The target is a DUF721 domain-containing protein from Capnocytophaga, and the sequence shown may be one domain of it. The binder is a 79-residue minibinder with three helices. Each effect on binding is a computational verdict, drawn from how a structure prediction model judged the interface, and the structures are predicted too; nothing here is measured.

Target sequence: MSSYNLRYNSETPLKDVILAIFKRYNLNYGIDKVRVKEAWVEVMGKTIVRYTVNVRLQGSRLYVTLNNASLREDLNYGKSKLVNMLNEHLQKEVVKDIIFL

Starting binder sequence: SYIMRQLKILGKTVNKIDKIVSKGGLTKAEKEKYRKILDPIIGELIPLMMMGLRSSKPEFKAARDLADQATSIYDKLEQ

Predicted starting complex, target first:
């Protein structure tokens, strides 16, 4: 019987694997937070970015604060296309919805 | 098309201002003058570029490119 079977009965090896998975998940999420802000700038361009006050990712929802009500309404109307454009730029399904504030 | 015609008219103005600003040496009053010209141009281009959310026609990408050029010039004039 291999020593690996004896180690599976220990809380320490399984706990270490779970903690390593959790740490990698949190690092990837932290990277996604930075990358989505960069994607907003690249996808939307200088004009829309000029009206953008703040961009933050919380879970899979992107919260975008704009200082122009008409632009907010226009972007909200097209938000399903915006979600697709952002995720295509990211080459990963990071954003599932955009909330314009 | 009508949209492309409007973009050519606005583009001539934006390009002229771009050349003036690129030479530098503008007074505070001249900077304000050109900002006041660019602001309504950017405002006219925004609805056209937003139509690009519903259509892939090249005029809407052209409107975005021109708006971003005008915005870049405007930002230089605020410095």
């Amino acid at each position: 019987m291999s020593s690996y079977n004896l180690r599976y009965n220990s809380e320490t090896p399984l706990k270490d694997v779970i903690l390593a998975i959790f740490k990698r998940y949190n690092l990837n999420y932290g990277i996604d937070k930075v990358r989505v802000k960069e994607a907003w700038v690249e996808v939307m361009g200088k004009t829309i970015v000029r009206y953008t006050v703040n961009v933050r990712l919380q879970g899979s929802r992107l919260y975008v604060t704009l200082n122009n009500a008409s632009l907010r309404e226009d972007l909200n109307y097209g938000k399903s296309k915006l979600v697709n454009m952002l995720n295509e730029h990211l080459q990963k399904e990071v954003v599932k919805d955009i909330i314009f504030l | 098309s009508y949209i492309m015609r409007q973009l050519k008219i606005l583009g001539k103005t934006v390009n002229k201002i771009d050349k003036i600003v690129s030479k530098g040496g503008l007074t505070k009053a001249e900077k304000e003058k050109y900002r006041k010209i660019l602001d309504p141009i950017i405002g006219e281009l925004i609805p056209l570029m937003m139509m690009g959310l519903r259509s892939s026609k090249p005029e809407f990408k052209a409107a975005r490119d021109l708006a971003d050029q005008a915005t870049s010039i405007y930002d230089k004039l605020e410095q």

In its predicted pose, the starting design lays helices 2 and 3 against the target. Helix 2 supplies mostly greasy side chains: binder I46 rests on target T47 and Y51, M49 on T47 and I48, M50 on I48, L71, D74 and L75, and L53 on L75 and L82. Nearby, the backbone of G52 hydrogen-bonds to K81, and R54 lies on Y77. Helix 3 is more polar. The R64 side chain hydrogen-bonds to the backbone of E42 and V43 and covers M44. The backbone of A67 hydrogen-bonds to T47, and D68 reaches G45, K46 and T47. T71 and S72 hydrogen-bond to T47 and K46 respectively, while Y74 lies on R50. This design is the first parent sequence.

The first mutant carries two replacements in helix 2, D39T and I42Y. Computed for D39T with I42Y: much weaker binding to the target. In the parent sequence D39 has no lasting contact with the target and I42 only grazes T47. The model finds no dependable placement for the mutant, so its new contacts cannot be read. Tyrosine is bulkier and more polar than isoleucine, which may matter at the edge of the interface, but the old contacts are too sparse to explain so large a loss. The starting design remains the parent sequence.

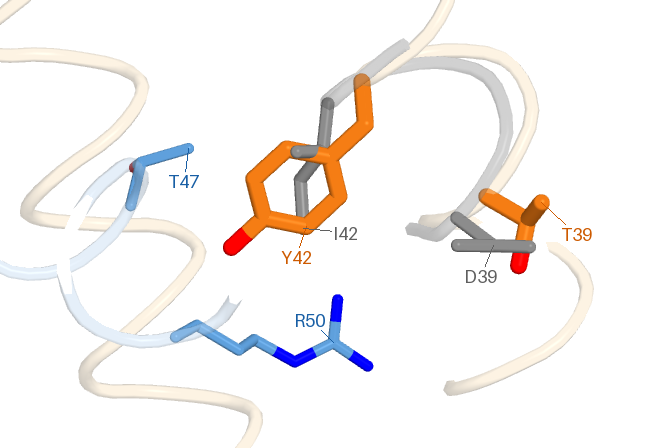
Close-up of I42Y and D39T near target T47 and R50, with the old side chains gray, the new ones orange and the target's residues blue, the mutant laid onto the earlier design's pose. In every panel, a dashed line is a polar contact in that particular model; the discussion ignores those that don't recur across predictions.

The next mutant pairs A67N with D68E, neighbors on helix 3. Versus the parent sequence, it is probably much the weaker binder. A67 sits close to T47, its backbone hydrogen-bonded there. The D68 side chain hydrogen-bonds to T47 and to the backbone of K46 and T47, and its own backbone also bonds to T47. No trustworthy pose emerges for the mutant. Both new side chains are larger than the old, so crowding is a reasonable inference, though the pair cannot be separated. The parent sequence stays.

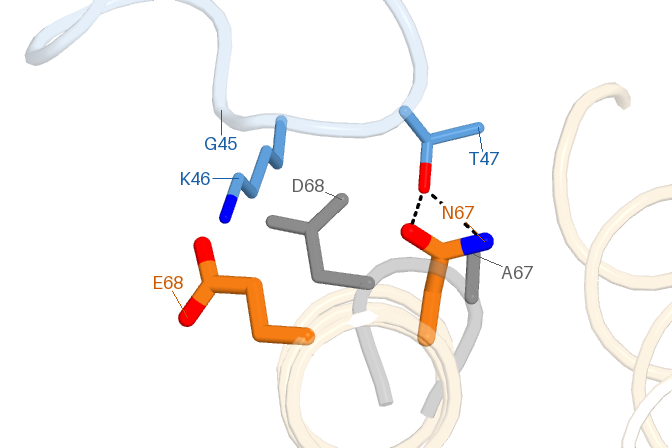
Close-up of D68E and A67N beside target G45, K46 and T47.

Three replacements at the end of helix 2 come together in the next mutant: G52K, L53I and S55T. Predicted engagement of the target intensifies greatly. The cost is visible: the G52 backbone bond to K81 disappears, I53 keeps L82 but not L75, and T55 loses a faint touch on K81. M49, M50 and T71 each give up a contact as well. In return, R54 reaches G78, K57 forms a salt bridge with E88, and F60 covers M85. These gains, an opposite-charge pair and a greasy contact, may outweigh the losses, but nothing shows which replacement brings them. All three are carried forward in the new parent sequence.

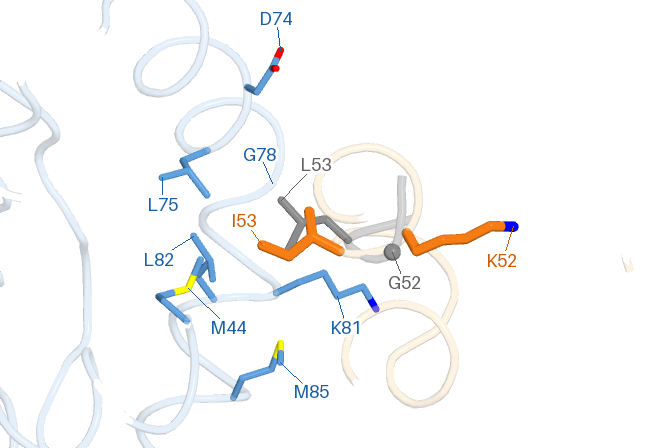
Close-up of L53I and G52K near target M44, D74, L75, G78, K81, L82 and M85.

The next mutant combines T13E and N15D on helix 1 with R54L on helix 2. The model flags a possible large affinity loss. Neither T13 nor N15 has a lasting contact with the target, whereas R54 lies across Y77 and G78. The mutant has no reliable pose to inspect. Leucine lacks arginine's charge and is shorter, so losing the cover over Y77 is the likelier cause, but the helix 1 changes are not excluded. The parent sequence is unchanged.

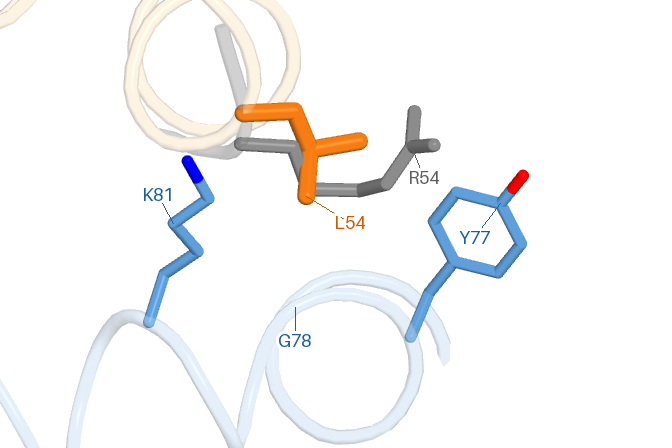
Close-up of R54L near target Y77, G78 and K81.

L26V, in a loop, is joined by M49Q on helix 2. For this mutant, the predicted binding affinity declines sharply. L26 has no steady contact with the target, while M49 sits against I48. The new contacts are unknown, since the prediction does not settle. Glutamine is about as long as methionine but polar, so it probably makes a poorer partner for the greasy I48. The parent sequence keeps L26 and M49.

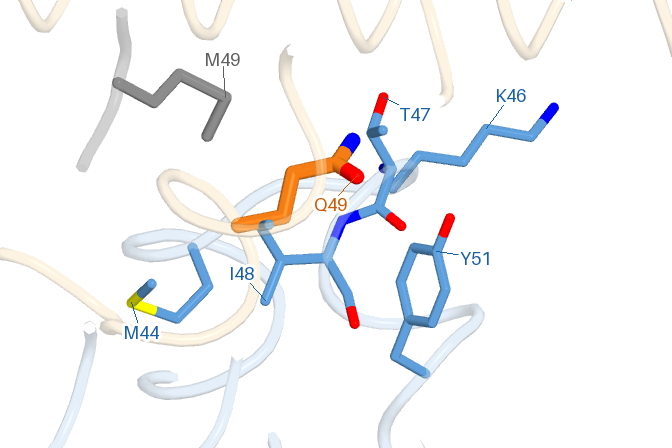
Close-up of M49Q near target M44, K46, T47, I48 and Y51, the mutant laid onto the earlier design's pose.

M49Q returns in the next mutant, now beside K33E, also on helix 2. If the binder is edited this way, it is expected to bind the target much less strongly. K33 does not hold any target residue, so the only known contact at stake is again M49 against I48. No firm pose is available for the mutant. The same polarity mismatch fits, although K33E also reverses a charge and its share is unknown. The parent sequence stays.

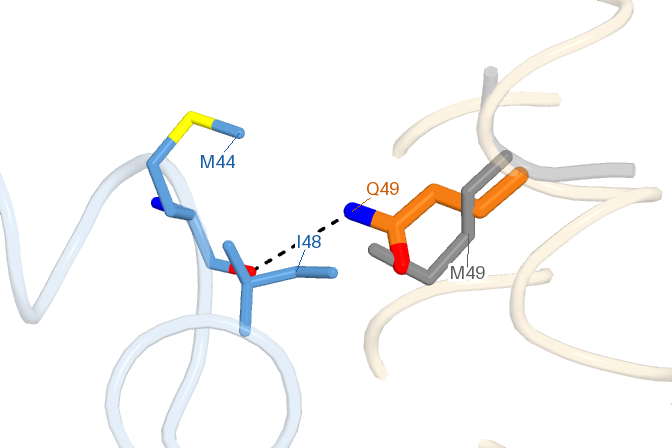
Close-up of M49Q near target M44 and I48.

Here M49Q is paired with A29K, at the start of helix 2. Computed for A29K with M49Q: much weaker binding to the target. A29 makes no lasting contact, and M49 once more contributes its contact with I48. The model cannot place the mutant with confidence. A polar side chain against I48 remains the simplest inference, and the added lysine remains a possible contributor. Neither replacement is kept.

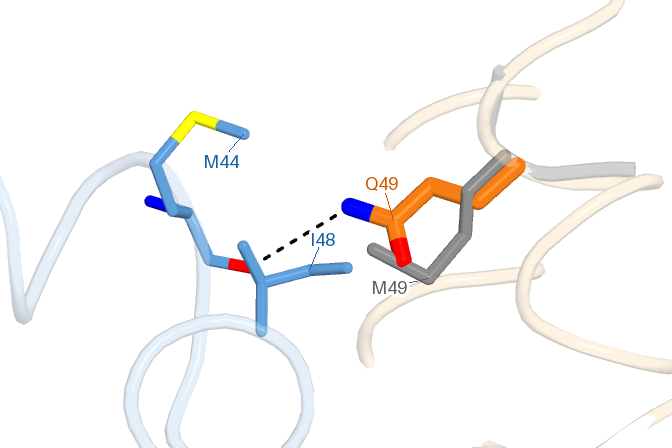
Close-up of M49Q near target M44 and I48.

The next mutant carries M50F, I53V and R64V. Versus the parent sequence, it is probably much the weaker binder. M50 lies against L71, D74 and L75, and I53 against L82. R64 hydrogen-bonds to the backbone of E42 and V43 and covers M44 and G45. The mutant's own contacts cannot be read with any confidence. Valine cannot form the side-chain hydrogen bonds that R64 makes, which probably hurts, but two greasy contacts change at the same time. The parent sequence is retained.

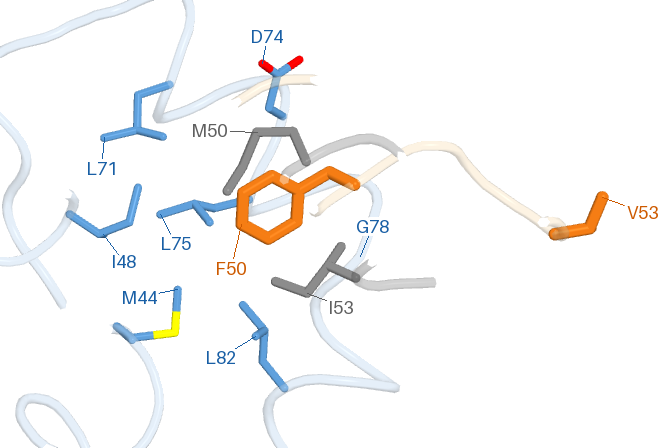
Close-up of M50F and I53V near target M44, I48, L71, D74, L75, G78 and L82.

I20A, on helix 1, comes with M49Q. Predicted engagement of the target wanes greatly. I20 touches nothing on the target for long, and M49 supplies the contact with I48. As the pose is unreliable, what Q49 does here is unknown. Its polarity is again a plausible cause, though alanine is also much smaller than isoleucine and could matter within the binder itself. The parent sequence does not change.

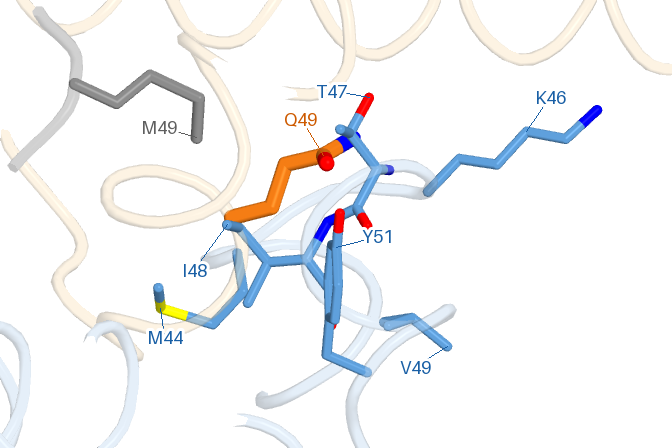
Close-up of M49Q near target M44, K46, T47, I48, V49 and Y51, the mutant laid onto the earlier design's pose.

The next mutant joins R54K on helix 2 to A67N and Y74R on helix 3. The model flags a possible large affinity loss. R54 covers Y77 and G78, the A67 backbone bonds to T47, and Y74 only skims R50. No convincing arrangement replaces these. Y74R would put a second positive charge near R50, where repulsion is plausible, but A67N also appears in an earlier losing mutant, so the cause stays open. All three replacements are dropped.

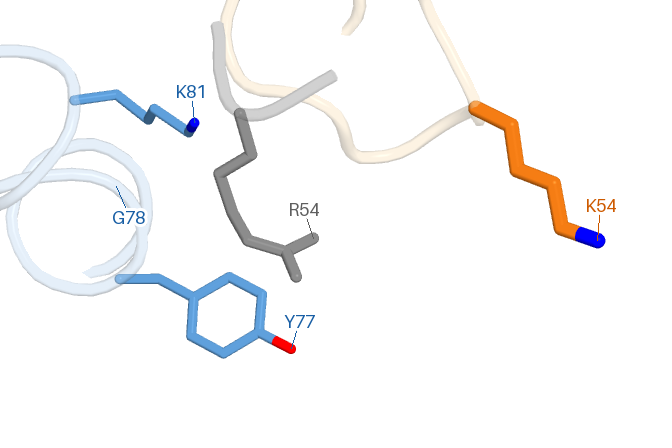
Close-up of R54K near target Y77, G78 and K81, the mutant laid onto the earlier design's pose.

M49I, I53L and F60Y make up the next mutant. For this combination, the predicted binding affinity declines sharply. M49 rests on I48, I53 on L82 and F60 on M85, so all three positions face greasy target residues. The model offers no secure pose for the mutant. Tyrosine keeps phenylalanine's ring but adds a polar hydroxyl, which may sit badly near M85; M49I and I53L cannot be cleared from this result alone. The parent sequence stands.

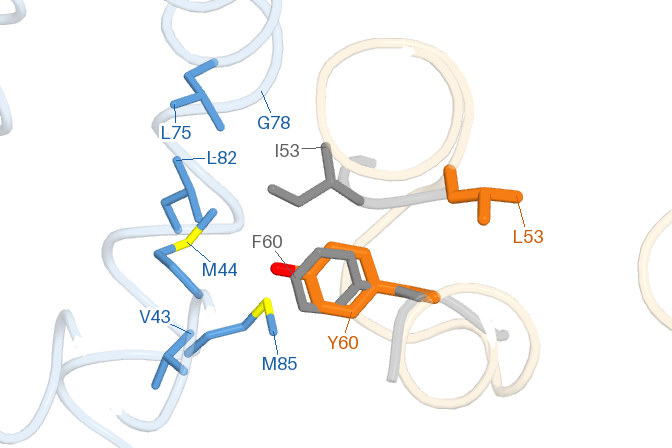
Close-up of I53L and F60Y near target V43, M44, L75, G78, L82 and M85, the mutant laid onto the earlier design's pose.

The next mutant has M50V on helix 2, with R64T and S72E on helix 3. If the binder is edited this way, it is expected to bind the target much less strongly. Here the new contacts can be read. V50 keeps D74 but loses L71 and L75, and T64 holds none of the residues R64 held. E72 exchanges a hydrogen bond to K46 for a salt bridge with it. Elsewhere, M49 and T71 gain contact with T47 and Y74 with R50, while I46 loses T47, R54 loses G78 and K57 loses its salt bridge with E88. The two smaller side chains probably reach too little of the target. The parent sequence remains.

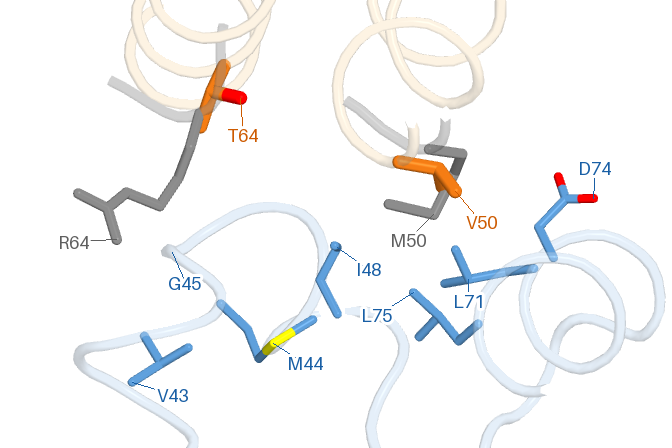
Close-up of M50V and R64T near target V43, M44, G45, I48, L71, D74 and L75.

F60K and D68N, both on helix 3, form the next mutant. Computed for F60K with D68N: much weaker binding to the target. F60 sits on M85, and D68 keeps its hydrogen bonds to T47 and the K46 backbone. The mutant's pose is too uncertain to interpret. Asparagine is close to aspartate in size but lacks its negative charge, a probable handicap beside K46, while F60K puts a charge where a greasy ring was. Either could be responsible. The parent sequence is kept.

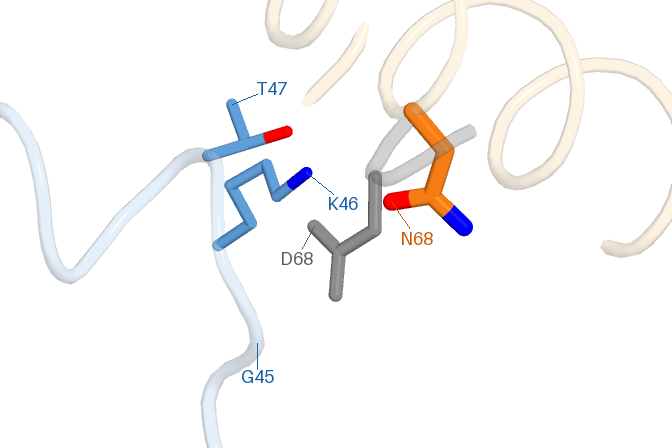
Close-up of D68N near target G45, K46 and T47.

L26V appears again, this time with P47K on helix 2. Versus the parent sequence, this mutant is probably the stronger binder, by a plain margin. Neither position has a lasting contact with the target before or after, so the contacts do not explain the gain. The result does show that L26V can sit in an improved design, which makes it a less likely culprit in its earlier pairing with M49Q. Both replacements are carried forward.

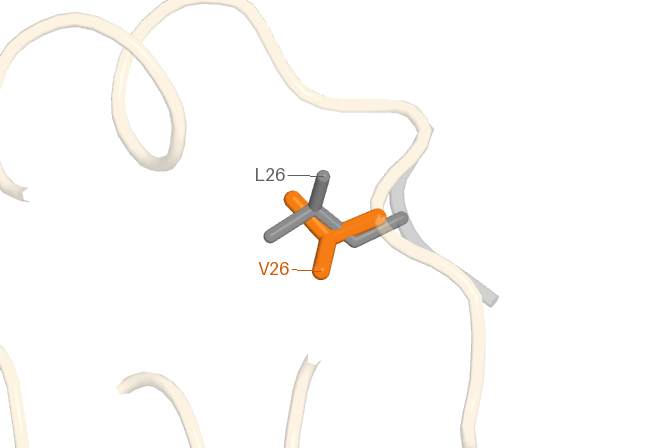
Close-up of L26V, with no target residue close enough to be drawn.

The next mutant shortens two greasy side chains on helix 2, through I46V and I53V. Predicted engagement of the target wanes, plainly but not drastically. I46 covers T47, I48 and Y51; V46 only brushes T47 and L71. I53 rests on L82; V53 holds nothing steadily. M49 gains a backbone hydrogen bond to K81, and M50 gains G78 and L82 but loses L71, while R54 loses its hold on Y77. Valine is smaller than isoleucine, so lost greasy contact is the likely reason, shared between two positions. The parent sequence is unchanged.

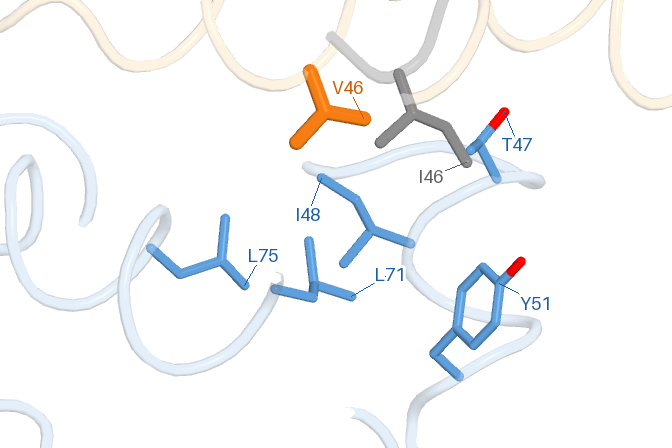
Close-up of I46V near target T47, I48, Y51, L71 and L75.

T13E, M49Q and K76I are combined next. The model flags a possible large affinity loss. Residues 13 and 76 have no steady target contact before or after. At position 49 the change is legible: M49 rests on I48, whereas the Q49 side chain hydrogen-bonds to the backbone of M44 instead. That new bond apparently does not repay the lost greasy contact, though the companions leave some doubt. The parent sequence keeps M49.

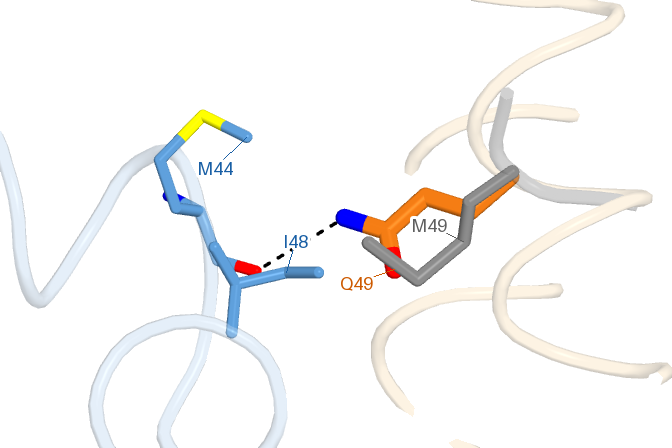
Close-up of M49Q near target M44 and I48.

K52G and I53L restore the starting residues at two helix 2 positions, leaving T55, V26 and K47 in place. For this mutant, the predicted binding affinity improves by a plain margin. Neither K52 nor G52 has a steady contact here. I53 touches L82 alone, while L53 covers both G78 and L82. R54 gives up its hydrogen bond to Y77 and its contact with G78. The wider greasy contact of L53 may account for the gain, but K52G is not isolated. Both replacements enter the new parent sequence.

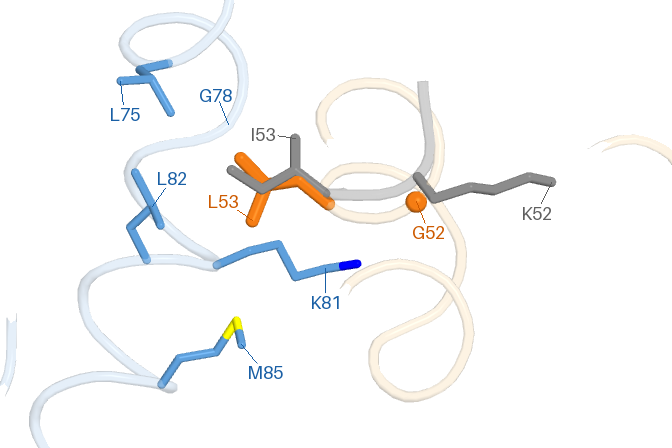
Close-up of I53L and K52G near target L75, G78, K81, L82 and M85.

The next mutant changes three helix 3 residues through K57R, R64E and T71K. If the binder is edited this way, it is expected to bind the target much less strongly. K57 covers M85 and pairs with E88, R64 bonds to the backbone of E42 and V43, and T71 hydrogen-bonds to T47 beside K46 and R50. The mutant has no dependable pose. R64E puts a negative charge near E42, and T71K a positive one near K46 and R50, so repulsion is a fair inference without a single culprit. The parent sequence stays.

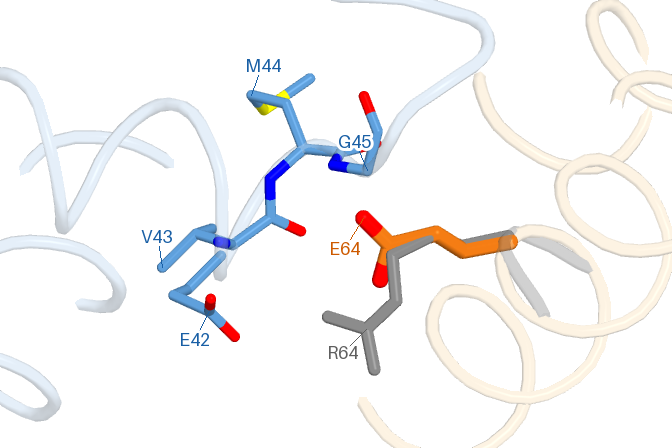
Close-up of R64E near target E42, V43, M44 and G45, the mutant laid onto the earlier design's pose.

F60A and Y74Q, on helix 3, make the next mutant. Computed for F60A with Y74Q: much weaker binding to the target. F60 covers M44 and M85, and A60 holds neither. Y74 has no lasting contact, and Q74 merely grazes R50. L53 picks up M85, but I46 loses Y51 and M50 loses L71 and D74. Alanine is far smaller than phenylalanine, so a gap beside the two methionines is the probable reason, with a small doubt left by Y74Q. The parent sequence is not replaced.

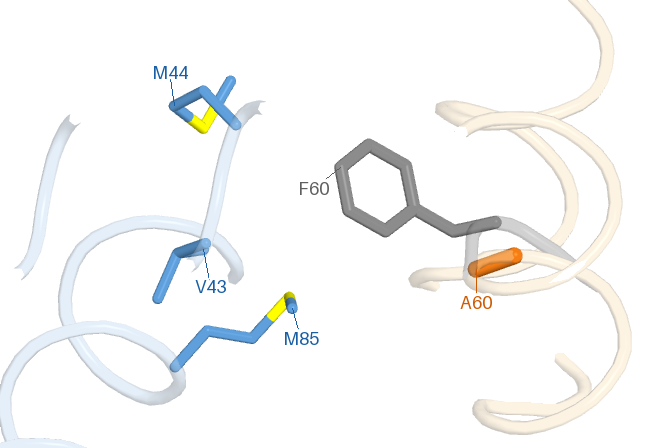
Close-up of F60A near target V43, M44 and M85.

The best design overall is therefore the mutant that restored G52 and L53. It differs from the starting design only by L26V, P47K and S55T, and is predicted to bind far better. None of these three residues has a steady contact with the target, so the contacts leave the source of the improvement unexplained.

Best binder sequence: SYIMRQLKILGKTVNKIDKIVSKGGVTKAEKEKYRKILDPIIGELIKLMMMGLRTSKPEFKAARDLADQATSIYDKLEQ

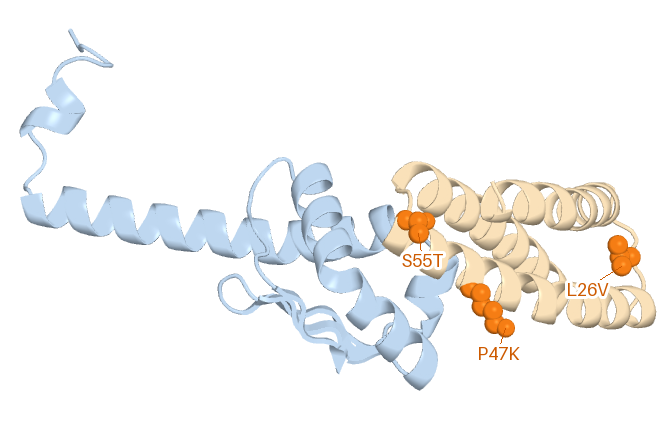
The whole final complex, with the target pale blue, the binder pale orange and the side chains that differ from the start shown as orange spheres.

What this target wants, as far as the predictions show, is a greasy helix 2 beside a more polar helix 3. On helix 2, they favor I46 against T47, I48 and Y51, M49 against I48, and M50 against L71, D74 and L75. Glutamine at 49 is the most consistent warning: it loses in every mutant that carries it, with varied companions, though it is never tested alone. Phenylalanine and valine at 50 also appear only in losing combinations. Position 53 accepts isoleucine or leucine in strong designs, with leucine in the best one; valine there is best avoided. R54 is worth keeping over Y77, since leucine and lysine both fall in losing groups.

On helix 3, the predictions favor a large, wholly greasy ring at 60, facing M44 and M85; tyrosine, lysine and alanine all accompany losses. They favor arginine at 64, whose side chain bonds to the backbone of E42 and V43, over valine, threonine or glutamate. Alanine at 67 and aspartate at 68 suit the tight stretch around G45, K46 and T47, where asparagine at 67 and either glutamate or asparagine at 68 do poorly in company. K57 pairs with E88, and D75, never varied, pairs with K46 and R50. Near those two basic target residues, added positive charge looks unwise, though T71K and Y74R were tried only alongside other changes. S72E does form a salt bridge with K46, but its own effect is hidden by its partners.

The broad lesson is to guard the contacts that already fit in size, polarity and charge, and to look for gains away from them as well. The changes at 26, 47 and 55 show that a predicted improvement need not come from a residue that touches the target.